# A nanobody on an ArsR family regulator

The surface we are looking at has a short loop running into a helix and, alongside, two strands joined by a turn. It belongs to an ArsR family transcriptional regulator from Cellvibrionales, and a 113-residue nanobody covers it. Every structure and outcome here is a computed prediction; nothing comes from an assay.

The target, possibly one domain of the protein: MNSFSAIADPTRRRIMESLAQGPLSSGEIAGLFQISAPAVSQHLKTLREAGLVQVRIEAQWRIYELDREGVDKLVAWVSMLGSSEMAGCDYRKHY

The starting nanobody: DVQLQASGGGSVQAGGSLRLSCVASQNISSLIAIGWYRQVPGSQRERVALIMKGRISYAGSVEGRFTISRDNAKNSIYLQMNNLKPEDSAVYYCRALRRDIYWGQGTQVTVSS

The two are predicted to dock like this:
Amino acid sequence: MNSFSAIADPTRRRIMESLAQGPLSSGEIAGLFQISAPAVSQHLKTLREAGLVQVRIEAQWRIYELDREGVDKLVAWVSMLGSSEMAGCDYRKHY
Amino acid sequence: DVQLQASGGGSVQAGGSLRLSCVASQNISSLIAIGWYRQVPGSQRERVALIMKGRISYAGSVEGRFTISRDNAKNSIYLQMNNLKPEDSAVYYCRALRRDIYWGQGTQVTVSS
């Protein structure tokens, strides 16, 4: 799944916002959003397959964090759309 | 917001013991998770011990030597560190999760060989 489809879901966007604060285990994510472990697993799988999160195992913990490369690609795309040169070409503005 | 104040760090010889304390500004029973992390310069913070919904878990490198506990009446958690090794030297942080992640100030633990 590409990154745009992955972030269309509001729960997946909220998961990413929480991960921007720092790494979280899958159990912590389930607690934050009060959703079942299978639902969390599916959301995290979707985000991981889209290249937006990565996982590591620490003892019994599955620790998730943002994948900087995948997030940077989204930032670059949004930044290109928000180019100030295109915004400054609005002919309807008058003094 | 949750404010956390950690203390109890210091220097000790290998084989010694230390007890860390962390006081929270809010009722710790309302938190999703609370626990201890540590960081050696140049590395990521690593999870050491965690309390989540009454369950306690440890990193494998400290299991059997470290014990996390809590006192709800004092809004505090503790880390009893026994049989300390030089590789346990780090800055120790307490961390809480409610809606956001909250960190305490670090407390240095130094274990001399």

Numbering runs sequentially along each chain, with no antibody scheme. Mutations are always in the nanobody, and each design is built on and compared with the baseline, the best design so far.

## The helix and the loop before it

We begin in CDR1 with I32R. Ile32 rests against Gly31 and Leu32 of the target's helix. The design underperforms badly in silico, and no reliable complex emerges. A long, charged side chain probably suits this nonpolar patch poorly.

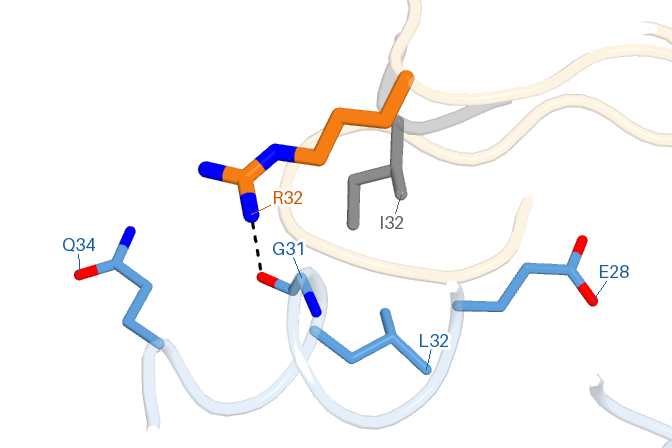
I32R beside target Glu28, Gly31, Leu32 and Gln34, with the old side chain gray, the new one orange and target residues blue. Only one of the repeated predictions is pictured each time, with dashes for its possible hydrogen bonds; the text follows the consensus of the predictions, so the two can differ.

Over in CDR3, we try I101T. Ile101 lies against the target's Gln21, Gly22 and Leu24, and its backbone hydrogen-bonds to Gln21. This is a much poorer predicted binder, with no dependable placement. Threonine keeps the backbone, so the likely loss is hydrophobic bulk.

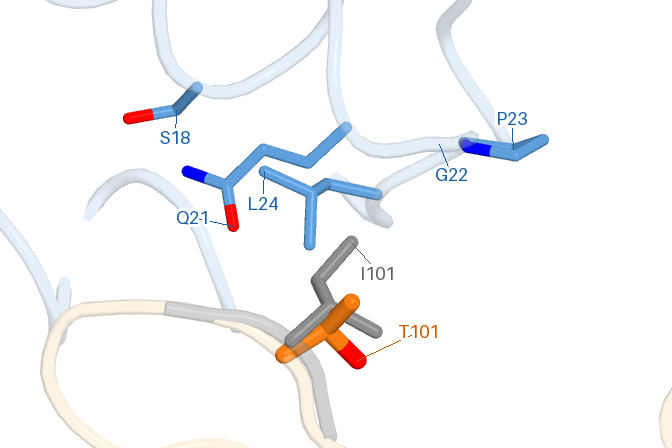
I101T with target Ser18, Gln21, Gly22, Pro23 and Leu24.

Next is R95A/R99L/D100V. Arg95 forms a salt bridge with target Glu28 and a hydrogen bond to the Pro23 backbone. Arg99 grazes the target's Gln21 and Leu32, while Asp100 touches and hydrogen-bonds to Gln21. The set is predicted to be strongly deleterious, leaving the complex uncertain. These polar side chains all become nonpolar at once, so we cannot apportion blame.

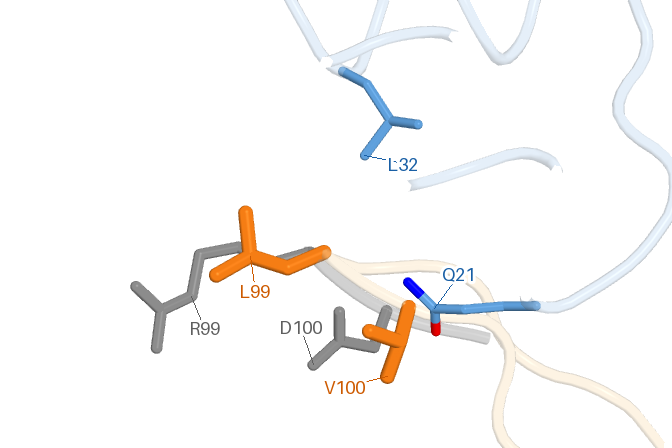
R99L and D100V near target Gln21 and Leu32.

What about L97K? Leu97 nestles among the target's Leu24, Glu28 and Leu32. The mutation is predicted to be very harmful, and the nanobody finds no convincing position. Lysine might in principle pair with the glutamate, but putting a charge between leucines probably costs more.

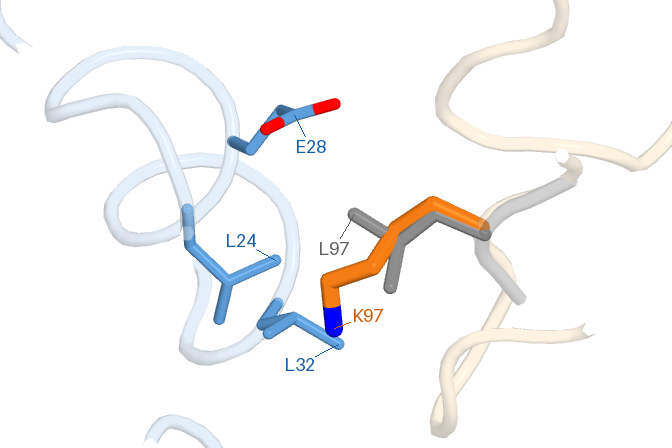
L97K among target Leu24, Glu28 and Leu32.

A33N changes a CDR1 alanine that sits against target Glu28. The design falls far below the baseline in silico, without a trustworthy structure. There may be little room here for a larger, polar group.

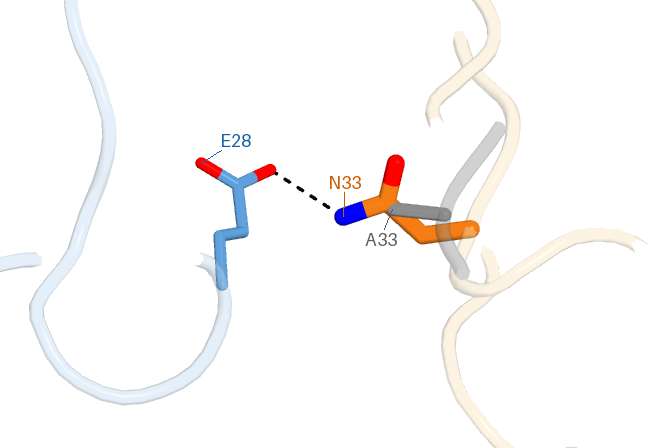
A33N next to target Glu28.

Now take R95S, which changes only the arginine that bonds to target Glu28 and Pro23. We get a far poorer predicted binder and no settled arrangement. Serine has neither arginine's charge nor its reach, which suggests that those bonds help anchor the complex.

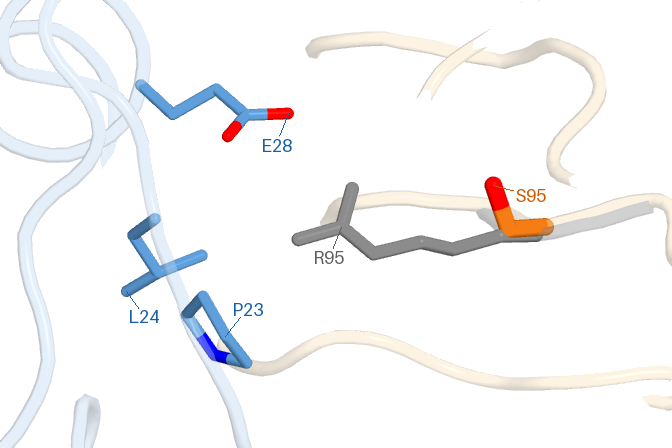
R95S with target Pro23, Leu24 and Glu28.

Y58H/R95W/R98L alters the same arginine along with two peripheral residues. Tyr58 brushes the target's Ala59, Gln60 and Trp61, and Arg98 skims target Leu32. The combination underperforms heavily in silico and cannot be placed reliably. Tryptophan offers size but no salt bridge, which fits the serine result, though the other mutations may contribute.

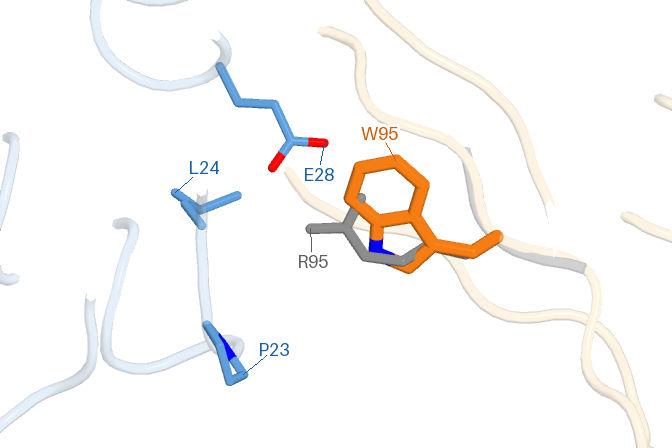
R95W with target Pro23, Leu24 and Glu28.

I32V/A33S/M52V runs along the target's helix, where Ile32 meets Gly31 and Leu32, Ala33 meets Glu28, and CDR2's Met52 covers Gly27 and Glu28. It is predicted to be severely deleterious, with no credible complex. Each change looks modest, and this design alone cannot tell us which matters.

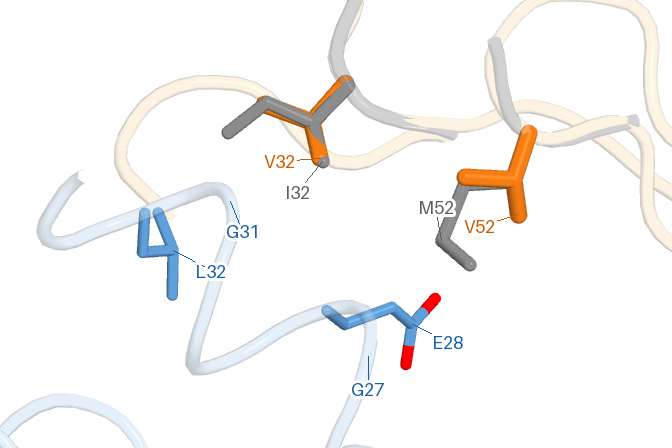
M52V and I32V against target Gly27, Glu28, Gly31 and Leu32.

With R99V we return to the arginine that only grazes the target's Gln21 and Leu32. The design is a much poorer predicted binder. Valine makes the same glancing contacts, so these do not explain the drop. An effect on charge or on CDR3's shape is possible.

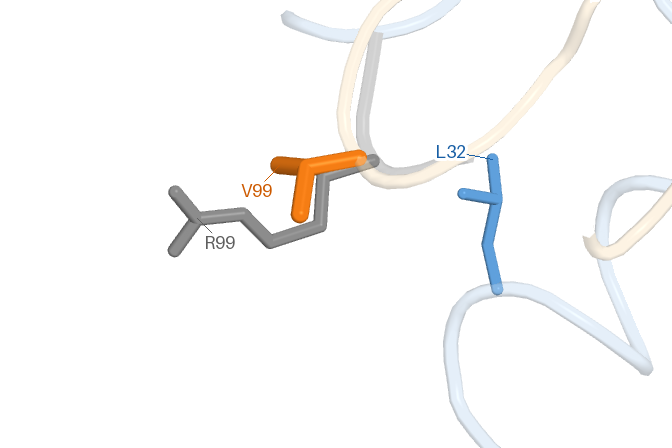
R99V near target Leu32.

## CDR2, between helix and strands

L50R replaces a leucine lying against Trp61, on one of the target's strands. The mutation is predicted to be highly harmful, and the binding geometry becomes uncertain. Arginine can stack on tryptophan, but this spot seems to favor a compact hydrocarbon.

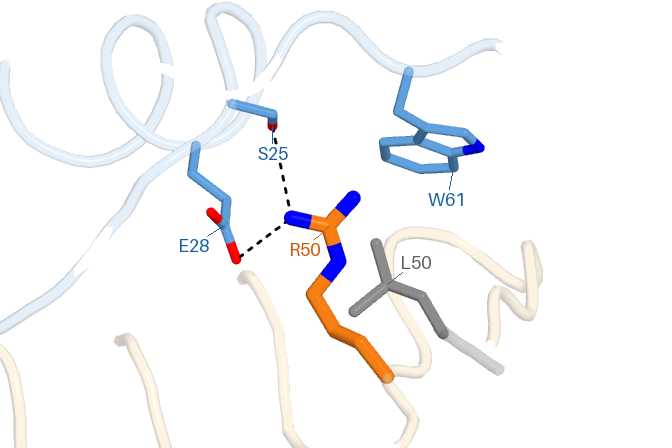
L50R with target Ser25, Glu28 and Trp61.

Now we take M52V by itself, changing the methionine over target Gly27 and Glu28. It outperforms the baseline in silico and becomes the new one. Val52 still touches Glu28, though no longer Gly27. Meanwhile the nanobody's framework residue Arg47 gives up its salt bridge with Glu28, gains a hydrogen bond to the target's Pro23 backbone and a backbone hydrogen bond with Glu58, and comes near the like-charged Arg56. Perhaps the shorter side chain lets the nanobody settle differently.

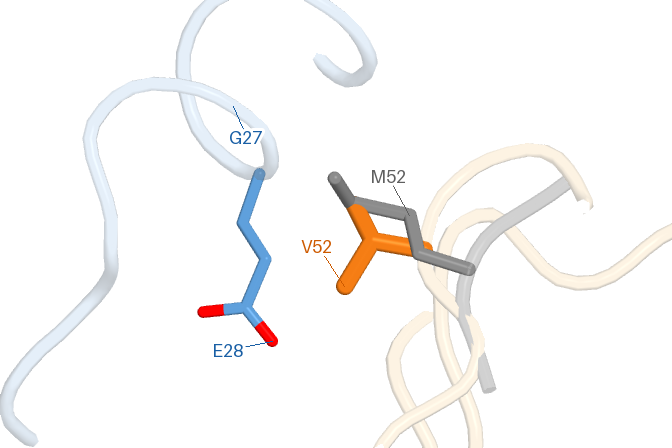
M52V against target Gly27 and Glu28.

Carrying Val52 forward, we try L97T, at the leucine among target Leu24, Glu28 and Leu32. It underperforms by a wide margin in silico, with no clear docking position. Threonine is uncharged, so together with lysine it suggests that this site needs leucine's hydrophobic filling.

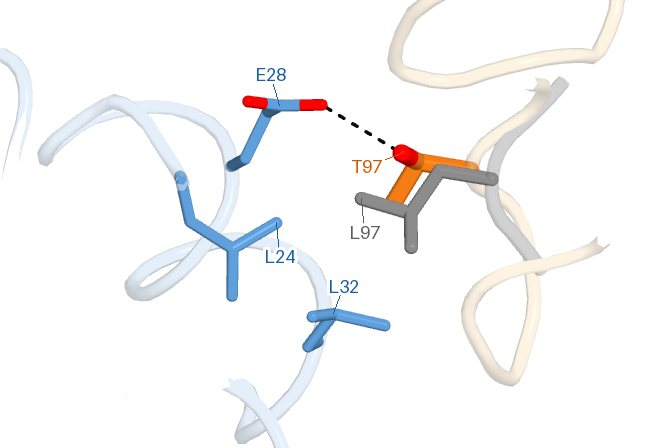
L97T among target Leu24, Glu28 and Leu32.

S57D changes a serine that touches target Trp61 and hydrogen-bonds to it. The mutation is predicted to be neutral, and we keep the baseline. Aspartate lies against Gln60 and Trp61 without that hydrogen bond, and the nanobody's Arg95 loses its bond to the Pro23 backbone. The added contact may offset the losses, or these bonds may individually be dispensable.

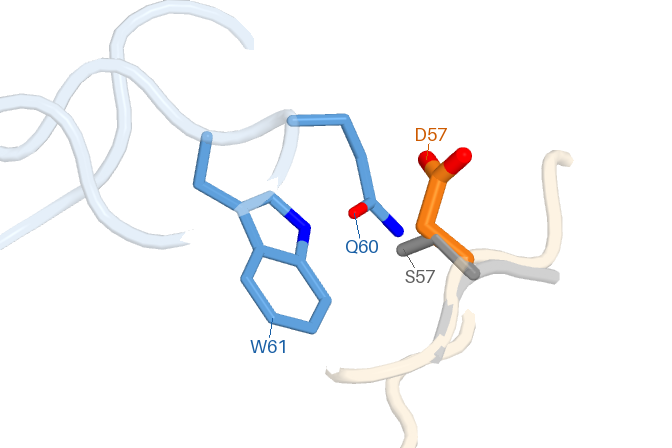
S57D beside target Gln60 and Trp61.

A33H/S57Q/Y58Q spans both regions. Ala33 touches target Glu28, Ser57 bonds to Trp61, and Tyr58 now makes a backbone hydrogen bond with Gln60. The result is a far poorer predicted binder, with no dependable structure. Histidine may crowd position 33, as asparagine seemed to, but the glutamines cannot be excused.

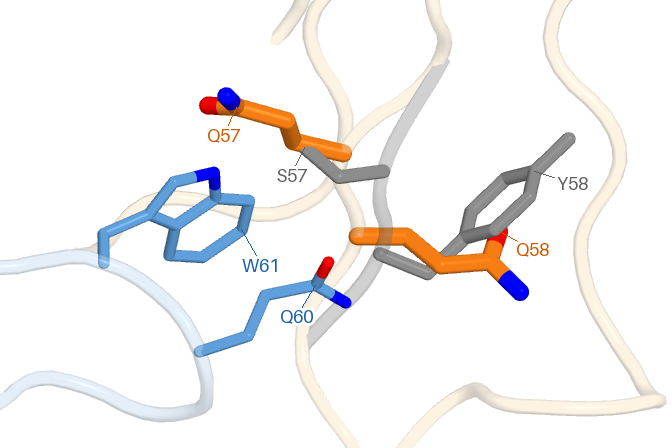
S57Q and Y58Q near target Gln60 and Trp61.

## CDR1 and CDR3 around the helix

Consider S29D/I32V/D100R. Ser29 has no consistent contact with the target, Ile32 rests on the target's Gly31 and Leu32, and Asp100 touches and hydrogen-bonds to Gln21. The set is predicted to be beneficial, and all three mutations enter the baseline. Asp29 also makes no consistent contact, while Val32 keeps isoleucine's partners and adds Glu28. Arg100 touches Gln21 without the hydrogen bond, but the neighboring Arg99 gains a backbone hydrogen bond to it. A closer fit at the helix or a repositioned CDR3 could be responsible; no single mutation can take the credit.

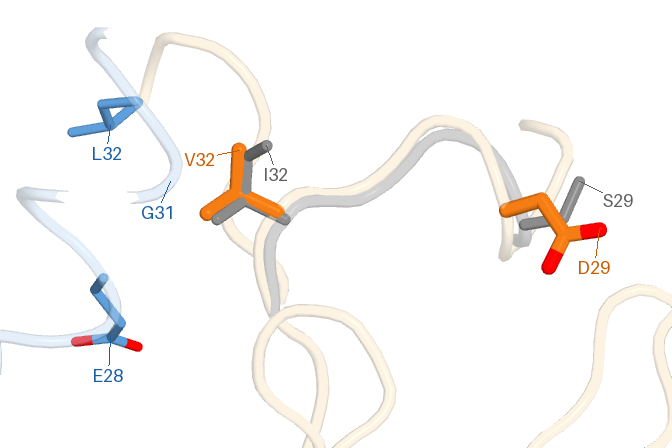
I32V and S29D with target Glu28, Gly31 and Leu32.

L97W/R100T/I101T reworks CDR3. Leu97 sits among the target's Leu24, Glu28 and Leu32, Arg100 touches Gln21, and Ile101 covers Gln21, Gly22 and Leu24, with its backbone bond to Gln21. The design is predicted to be very harmful to binding and yields no reliable complex. I101T was already damaging alone, so we cannot say whether tryptophan is also too large.

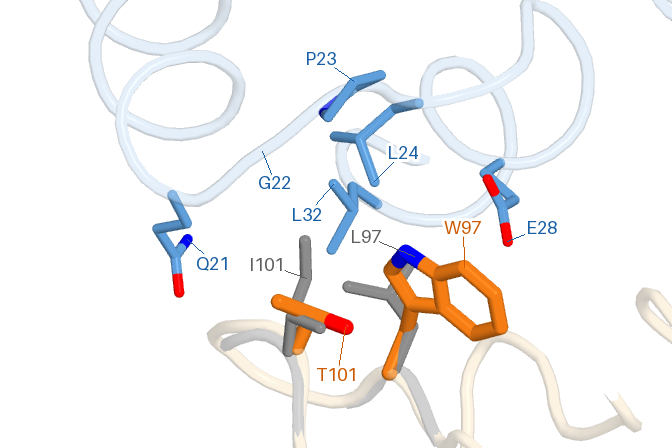
L97W and I101T with target Gln21, Gly22, Pro23, Leu24, Glu28 and Leu32.

A33S adds just a hydroxyl to the alanine against target Glu28. It underperforms sharply in silico, and no convincing arrangement is found. Even a small polar group seems to fit poorly here. That may also explain I32V/A33S/M52V, since both of its valines appear in designs that improved on their baselines.

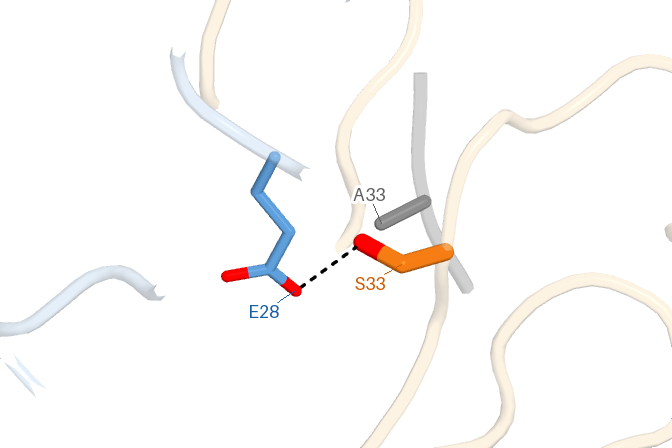
A33S next to target Glu28.

## The interface as a whole

The best design overall carries S29D/I32V/M52V/D100R. It is a far better predicted binder than the starting nanobody, and its interface is modelled with confidence.

Its sequence: DVQLQASGGGSVQAGGSLRLSCVASQNIDSLVAIGWYRQVPGSQRERVALIVKGRISYAGSVEGRFTISRDNAKNSIYLQMNNLKPEDSAVYYCRALRRRIYWGQGTQVTVSS

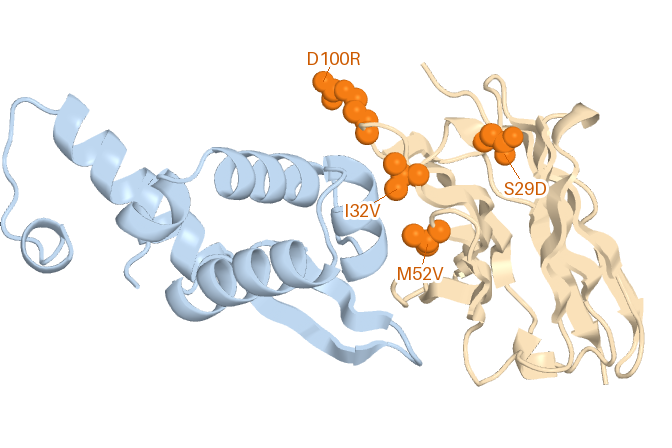
The final complex, with the target pale blue, the nanobody pale orange and side chains that differ from the start as orange spheres.

So what does this target want? Around its Glu28, the predictions favor a long, positive partner, Arg95, which also reaches the Pro23 backbone. They favor small nonpolar neighbors there too: alanine at 33, and valine over methionine at 52. Across the target's Leu24 and Leu32 they favor medium-sized hydrophobic side chains: Leu97, Ile101, and valine or isoleucine at 32.

At the target's strands, the predictions favor Leu50 against Trp61, while position 57 accepts serine or aspartate. In the final model, the nanobody's Arg47 also lies against Trp61 and Ile63 and forms a salt bridge with Glu58. At the loop, target Gln21 is held by backbone hydrogen bonds from Arg99 and Ile101, and arginine is favored over valine at 99 despite its light side-chain contact.

The predictions argue against placing a positive charge at 32, 50 or 97, trading Leu97 or Ile101 for threonine, removing Arg95, or adding even a hydroxyl to Ala33.